The target is an AraC family transcriptional regulator from Campylobacter.

Target sequence: MADQLYPAYGHVQTPIEALSFYRQSEPSDFIATIYEPSVYLCLRGGKMVEFSGKQYRYDTQKFLLCASDLPLLGRVEHCPFLSVSIKFQSEDILEALKEIEGQSHAGRLP

Starting nanobody, numbered sequentially along the chain like the target: DVQLVESGGGLVQPGGSLRLSCAASESISNFKMMAWYRQGPGEQRELVAVISRKGLSNYADSVKGRFTISRDNAKNMVYLLMSNLRPEDTAVYYCNRNHVPPWGQGTQVTVSS

This is the structural model for those sequences.
Amino acid sequence: MADQLYPAYGHVQTPIEALSFYRQSEPSDFIATIYEPSVYLCLRGGKMVEFSGKQYRYDTQKFLLCASDLPLLGRVEHCPFLSVSIKFQSEDILEALKEIEGQSHAGRLP
Amino acid sequence: DVQLVESGGGLVQPGGSLRLSCAASESISNFKMMAWYRQGPGEQRELVAVISRKGLSNYADSVKGRFTISRDNAKNMVYLLMSNLRPEDTAVYYCNRNHVPPWGQGTQVTVSS
């Protein structure tokens, strides 16, 4: 299939375990994905994710904080899309992120 | 390579129910997600439902409230319970992990009077 040869969706794991990138060149229908405890930053474009009927968007002006493993339906709305995922596992890091909760550039997933 | 075999499809009347099964050749307990997709005649494959390794699930809008995805890690099985079936649910149903080829042969569900 075309996705196998020329993937529209490209996850790139860096040598740093906590750090990965995702790119997508064209809009698509909803795709299942798992967000893990991470900060999701957008360098280009914008993406909408959905869980339990609620929509969350992030773009170059807004990032998402995910505190748990979450099965999302995602759709890239503005292409080209490039995002960065920065994983965290420590409860201390999660607690520090909660202390910055409420900043206008942060969206928090449930 | 994990092999996934879908079964449980068939012919059913509108409003009926069906349970699809997906048997895995290896342990699924460490897979981040398992999902069901479907493809109708002349259509592209679309997501139906997804379940995480911890049992949280999500659904396409078209099936919410009617379909339930579940997993049994001990038996290496994933299920899709379909209720209140409609003609537009007619499709070949596939299970998959991480949206990654290869795809199995799928199981046909036909909803018709």

All structures and binding outcomes here are computational estimates, and none has been measured.

The first step changes the binder's M to F at position 33 and S to T at position 57. M33, in CDR1, rests against the target's A32, T33 and I34, while S57, in CDR2, only grazes target F51 and P71. Does this pair improve predicted binding, or is it a liability? It's a liability, and the starting design remains the parent, the best design so far. The variant cannot be placed on the target with confidence. A rigid ring may fit poorly where flexible methionine lay, though the threonine could also be responsible.

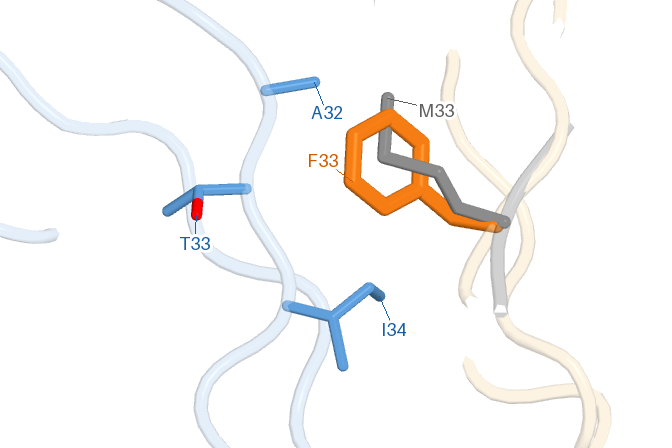
M to F at position 33, laid onto the parent's pose by target A32, T33 and I34, with the old side chain gray, the new one orange and target residues blue. Throughout, dashed lines are the polar contacts of just the one model drawn; the text goes by what most predictions agree on, which may be fewer bonds.

The next step changes M to L at position 33 and Y to N at position 59. M33 lies on target A32, T33 and I34, and Y59, in CDR2, brushes target L73. Would these mutations make the modelled binding worse or better? Much better, and both pass into the new parent.

L33 keeps methionine's partners and adds target P71, while N59 still only brushes L73. In the binder's framework, Y37 gains a hydrogen bond to the backbone of target A32, and L47 now reaches target F30 and I31. Two salt bridges disappear, from binder R53 to target D69 and from binder K64 to target E50. Compact, branched leucine plausibly seats the binder more snugly on this nonpolar patch, but the gain belongs to the pair.

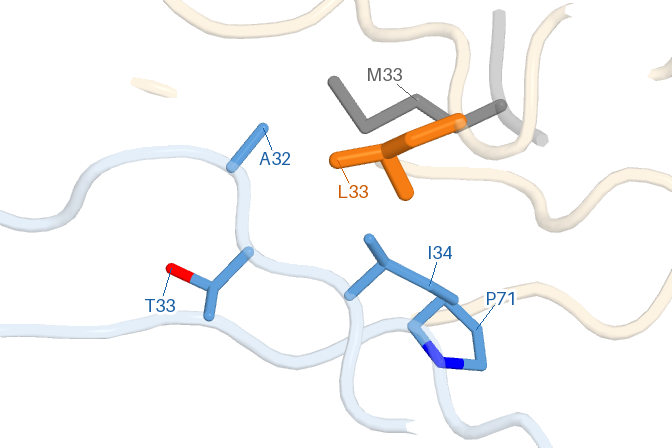
M to L at position 33, with target A32, T33, I34 and P71.

Now consider N to T at position 58, in CDR2. N58 hydrogen-bonds to the backbone of target E50, S52 and P71 and lies against target F51, P71 and L73. Is predicted binding impaired by this mutation? Yes, severely, so the parent keeps N58. Threonine sits against target F51, L72 and L73, but of the backbone bonds only the one to S52 survives. Asparagine's amide can donate and accept hydrogen bonds through separate atoms, and a shorter side chain with a single hydroxyl probably cannot span the same network.

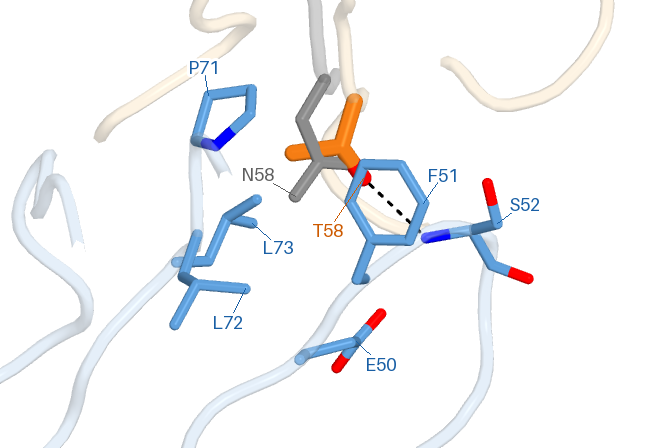
N to T at position 58, with target E50, F51, S52, P71, L72 and L73.

Two CDR1 mutations follow, L to Y at position 33 and A to G at position 35. L33 nestles against target A32, T33, I34 and P71, and A35 lightly touches target A32. Would this variant be expected to bind more weakly than the parent, or more strongly? Far more weakly, and it is dropped. No reliable binding arrangement emerges. Tyrosine may be too large for leucine's place, and glycine may loosen the strand that supports it.

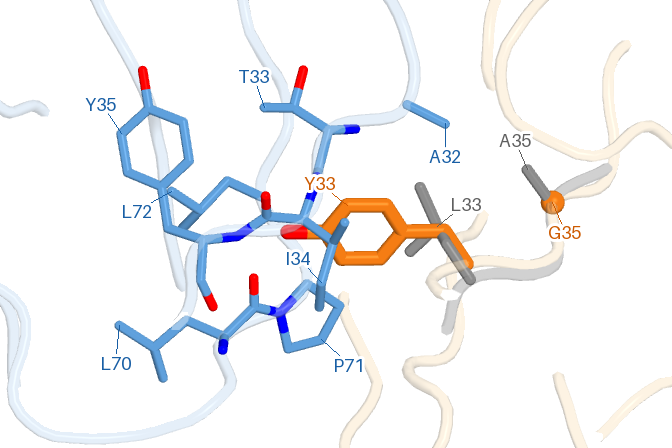
L to Y at position 33 and A to G at position 35, laid onto the parent's pose near target A32, T33, I34 and P71.

In CDR2, the next step changes I to M at position 51 and L to F at position 56. I51 has only a glancing contact with target P71, whereas L56 presses on target F51 and P71. What does this pair do to predicted binding? It impairs it greatly, and the parent stands. The model finds no dependable position for the binder. Phenylalanine could crowd the target's two rings, or methionine could disturb the packing that holds CDR2 in shape.

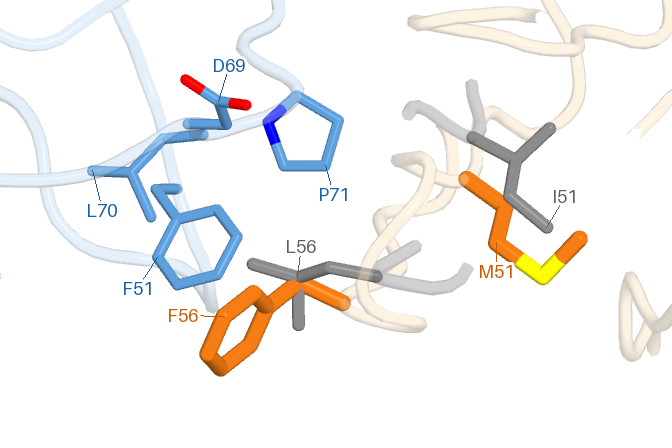
L to F at position 56 and I to M at position 51, with target F51, D69, L70 and P71.

Next come K to Y at position 32, in CDR1, and H to Y at position 99, in CDR3. K32 lies along target I34 and forms a salt bridge with target E36, although the positively charged target K87 is close by. H99 rests on target I31. Do the two tyrosines improve modelled binding, or are they a liability? They are a serious liability, and neither is kept. The complex becomes too uncertain to read contacts from. Removing the charge that pairs with E36 is one likely cost, and extra bulk beside I31 may be another.

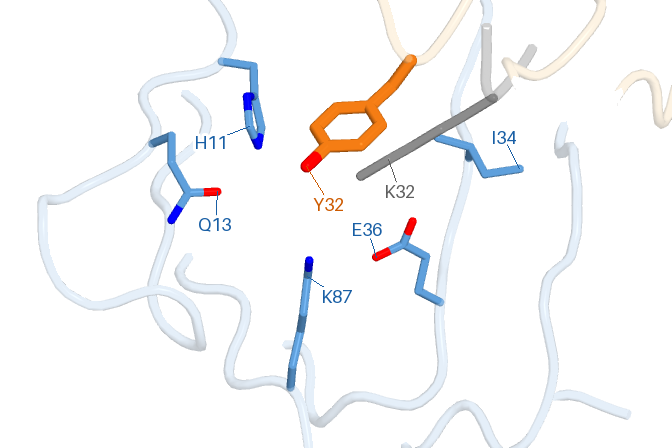
K to Y at position 32, with target I34, E36 and K87 among the residues drawn.

The following step is R to Q at position 53, in CDR2. In this parent, R53 makes no lasting contact with the target. Would glutamine make predicted binding worse or better? Better, and Q53 joins the parent. It makes no lasting contact either, and the only change noted is that binder K32 no longer lies against target I34. The contacts do not explain this gain, although it suggests that a positive charge here is dispensable.

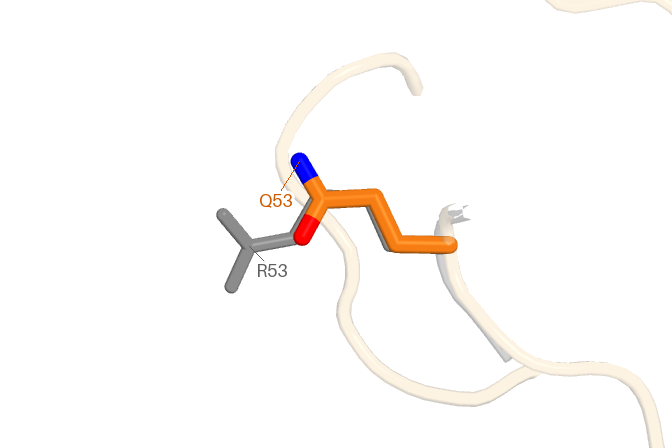
R to Q at position 53, with no target residue near enough to be drawn.

Suppose the binder changes S to I at position 52 and L to I at position 56. Both CDR2 residues lie against target P71, and L56 also meets target F51. Is predicted binding impaired? Yes, it is, and the parent is unchanged.

I56 keeps leucine's partners, and I52 spreads across target I34, D69 and P71. Binder K54 gains a salt bridge with target D69, and binder K64 regains one with target E50. However, the binder loses K32's salt bridge with E36, L33's contact with P71 and Y37's hydrogen bond to A32. The larger residue at 52 may lever the CDR1 side out of place, a reminder that new contacts can come at the expense of more useful ones.

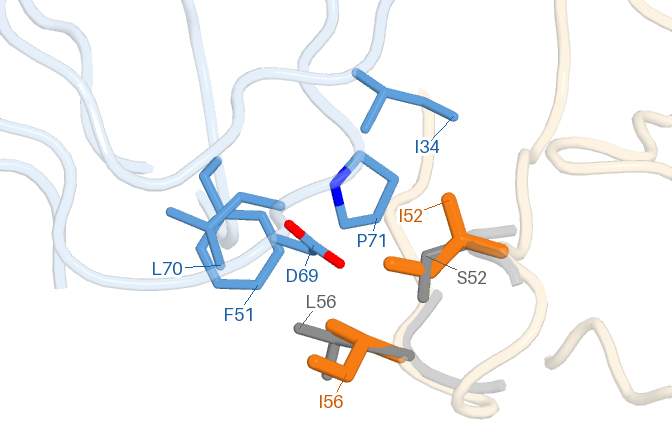
L to I at position 56 and S to I at position 52, with target I34, F51, D69 and P71.

Another step combines L to Y at position 33 with S to M at position 57. L33 covers target A32, T33, I34 and P71, while S57 skims target F51 and P71. Would the variant be expected to bind more weakly or more strongly than the parent? Much more weakly, so it is set aside. The binder docks differently, with Y33 hydrogen-bonded to the backbone of target I34 and M57 just reaching target I34 and P71. Tyrosine at 33 has now fared badly with two different partners, which suggests, without proving, that its ring does not fit the original arrangement.

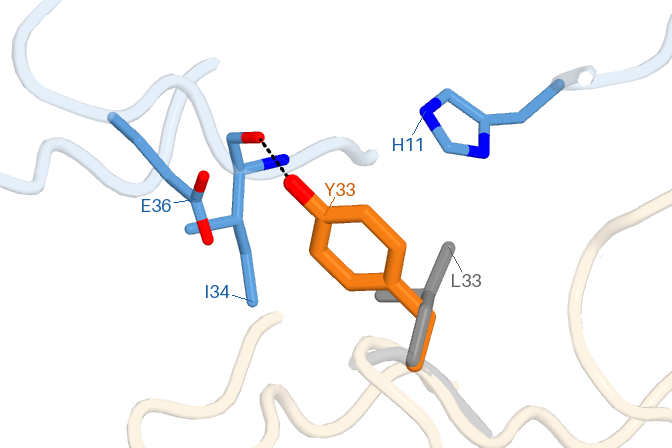
L to Y at position 33, with the parent laid onto the variant's pose near target H11, I34 and E36.

Now take N to H at position 59 and V to N at position 100. N59 makes only slight contact with target L73, and V100, in CDR3, has no consistent target partner. What do these mutations do to computed binding? They enhance it, and both are carried forward. H59 still only brushes L73, and N100 has no consistent partner either. Replacing a possibly exposed hydrophobic valine with a polar residue might suit the loop, but the contacts offer no explanation, and neither mutation can claim the credit alone.

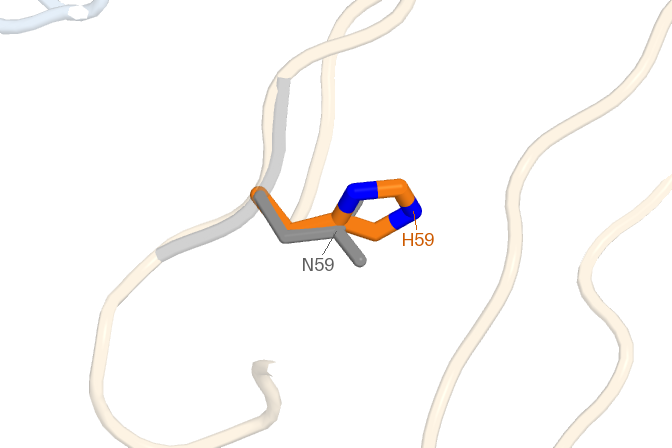
N to H at position 59, with no target residue within drawing range.

The next pair is K to H at position 32 and S to I at position 57. K32 holds its salt bridge with target E36, and S57 sits at the fringe of target F51 and P71. Does this improve predicted binding, or is it a liability? It's a major liability, and the parent is retained. The variant has no convincing placement on the target. Histidine is shorter than lysine and mostly uncharged at neutral pH, so it is probably a poor partner for E36. Isoleucine may also strain CDR2 where a small serine was.

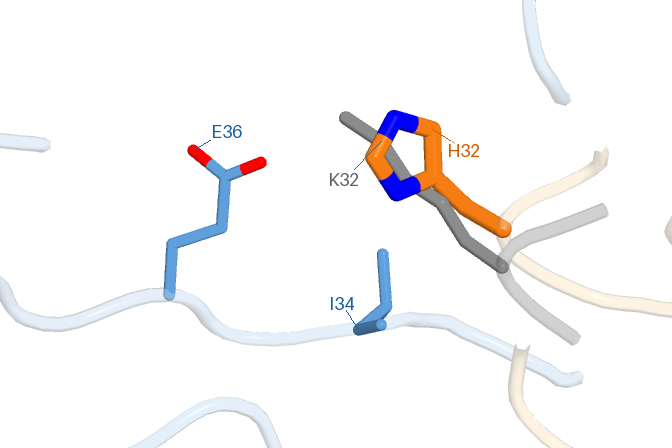
K to H at position 32, with target I34 and E36.

Consider L to F at position 33 together with the binder's S to N at position 52. L33 sits on target A32, T33, I34 and P71, and the serine shares P71 with it. Would these mutations leave the binder worse or better at binding in the model? Worse, and neither is adopted. The binder takes up another orientation, in which F33 lies against target E36 and N52 faintly touches target I34, E36 and D69. Both side chains have grown and both have left P71, so the space around that proline may be too tight for them.

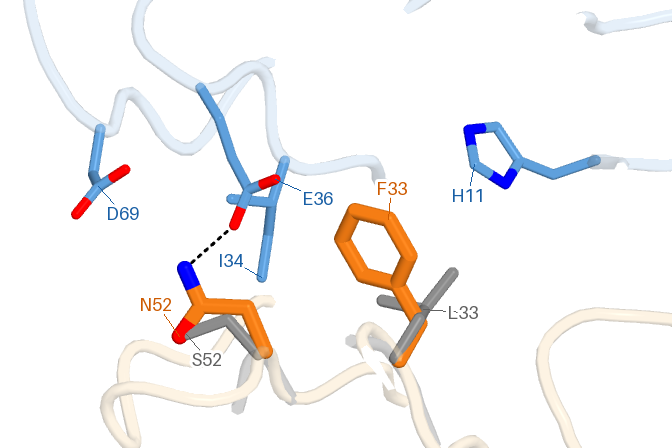
L to F at position 33 and S to N at position 52, with the parent laid onto the variant's pose near target H11, I34, E36 and D69.

Then come A to L at position 35 and H to N at position 99. A35 just meets target A32, and H99 leans on target I31. Is predicted binding impaired by the pair? Yes, heavily, and the parent stays. L35 now presses on A32, N99 hydrogen-bonds to that residue's backbone, and binder K64 pairs with target E50. Meanwhile, binder Y37 loses both its hydrogen bond and its packing with A32, and binder N58 loses its packing on target P71. The new side chains seem to displace Y37 from a spot that it filled better.

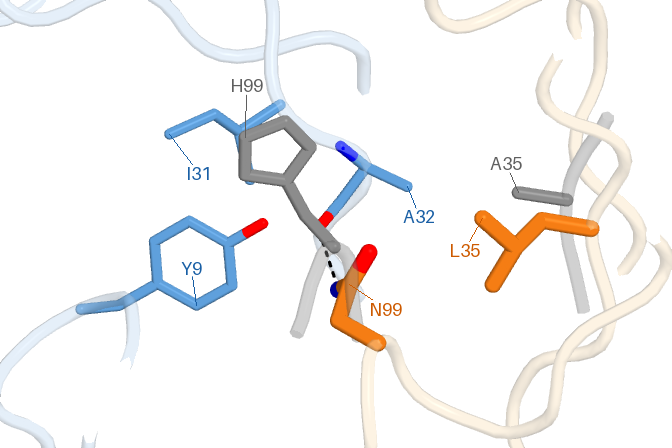
H to N at position 99 and A to L at position 35, with target Y9, I31 and A32.

Back in CDR2, a step changes V to I at position 50 and N to L at position 58. V50 touches target A32 and P71, while N58 bonds to the backbone of target E50, S52 and P71. Would this variant be predicted to bind more weakly than the parent, or more strongly? Far more weakly, and it goes no further. The model cannot settle on a trustworthy complex. Leucine is about the size of asparagine, but its side chain cannot form hydrogen bonds. That fits the earlier result with threonine, although the added bulk at 50 may contribute.

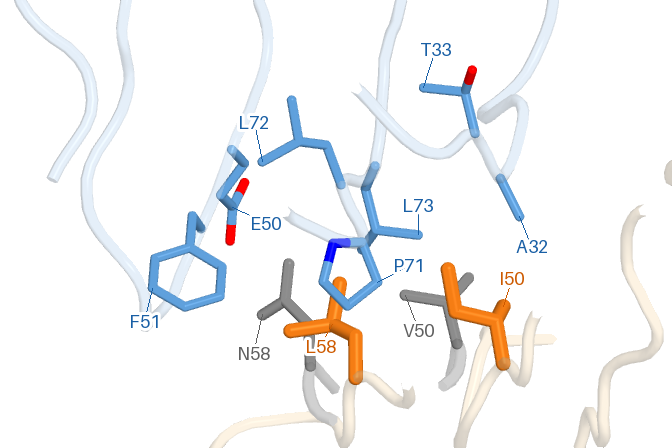
N to L at position 58 and V to I at position 50, with target A32, E50, F51, P71 and L73 among the residues drawn.

Next, I changes to V at position 51 and L to S at position 56. I51 is at the edge of target P71, and L56 spans target F51 and P71. What does this do to predicted binding? It impairs it sharply, so the parent keeps both residues. V51 has no consistent target contact, and S56 reaches P71 but not F51. Binder L33 and S52 also come away from P71, and Y37 stops packing against target A32. Small, polar serine probably leaves a hydrophobic surface uncovered and lets neighboring contacts loosen, though the valine may share the blame.

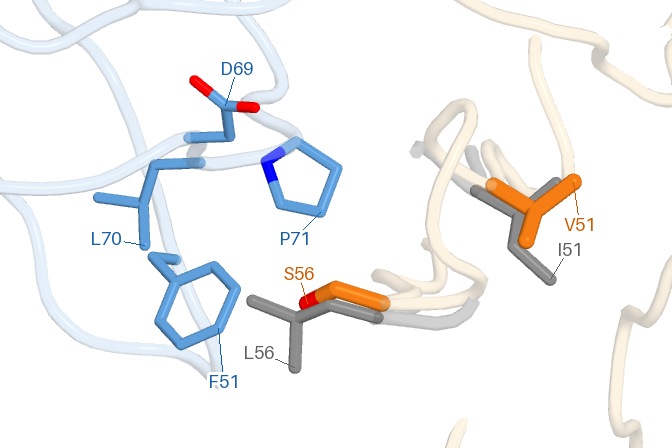
L to S at position 56 and I to V at position 51, with target F51, D69, L70 and P71.

Now try L to D at position 33 and L to Y at position 56. L33 lies over target A32, T33, I34 and P71, and L56 over target F51 and P71. Does replacing both leucines improve modelled binding, or is it a liability? It's a severe liability, and the pair is discarded. No credible docking is found. Burying aspartate's charge against a largely nonpolar patch is likely to be costly, and tyrosine may be too bulky at 56, as phenylalanine may have been.

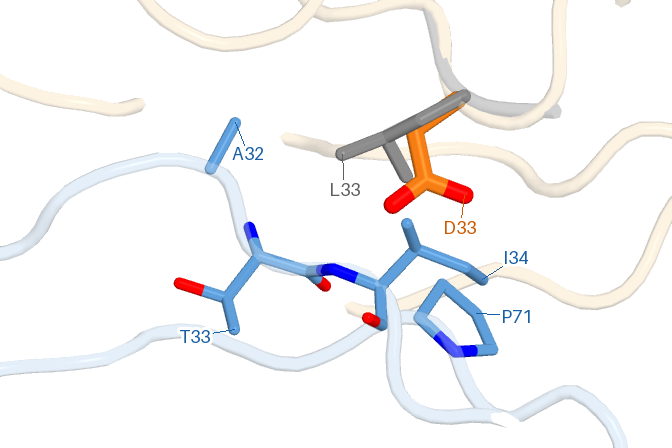
L to D at position 33, laid onto the parent's pose near target A32, T33, I34 and P71.

A single mutation follows, H to I at position 59, where histidine grazes target L73. Would it make predicted binding worse or better? Neither, really, and the parent keeps H59. Isoleucine grazes L73 in the same way. Such different side chains perform about equally, which suggests that this position is peripheral and fairly tolerant.

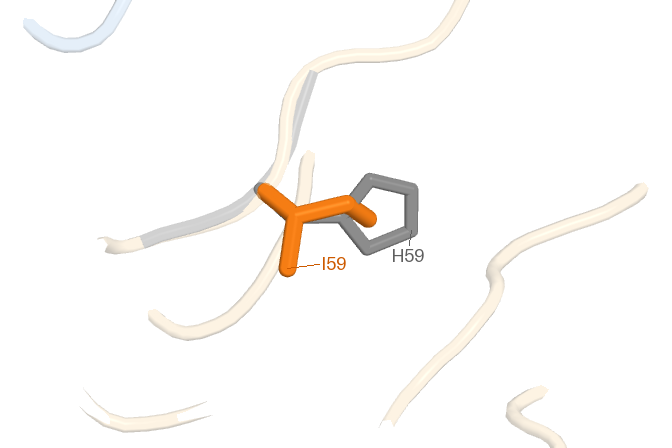
H to I at position 59, with no target residue close enough to appear.

The best design overall therefore carries M to L at position 33, R to Q at position 53, Y to H at position 59 and V to N at position 100. Its interface is modelled with confidence, and it is predicted to bind far better than the starting nanobody.

Final sequence: DVQLVESGGGLVQPGGSLRLSCAASESISNFKLMAWYRQGPGEQRELVAVISQKGLSNHADSVKGRFTISRDNAKNMVYLLMSNLRPEDTAVYYCNRNHNPPWGQGTQVTVSS

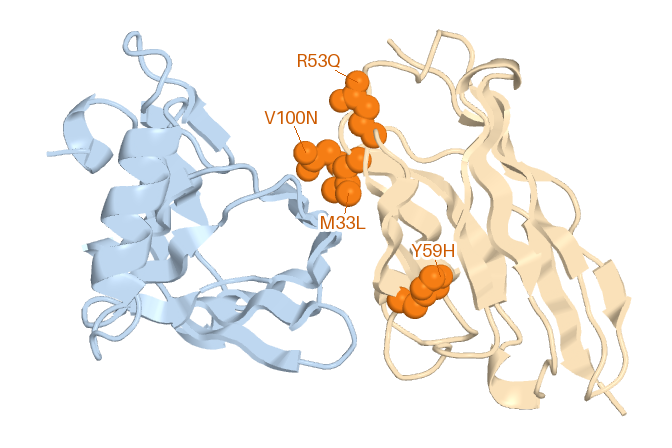
The whole final complex, with the target pale blue, the binder pale orange and the side chains that differ from the start shown as orange spheres.

So what does this target want from a binder? The predictions favor close, mostly aliphatic packing over the target's F30 to I34, F51, P71 and L73. On the binder, that means leucine at 33 and 56, supported by V50 and framework L47, with H99 on target I31 and small side chains at 35 and 52. They also favor a few well-placed polar groups: asparagine at 58 for the backbone of target E50, S52 and P71, tyrosine at 37 for the backbone of target A32, and lysine at 32 for target E36. The case for N58 is the most direct, since most other positions were changed only in pairs, and Y37 and L47 were never varied.

The predictions go against aromatic rings at 33 and 56, a negative charge at 33, a small polar residue at 56, and added bulk at 35, 52 or 57, again judging from paired mutations. Salt bridges to target D69 and E50 appear optional, and gaining them does not make up for disturbing the contacts around A32 and P71. At the margins, the favored design has neutral polar residues at 53 and 100, and position 59 leaves some freedom.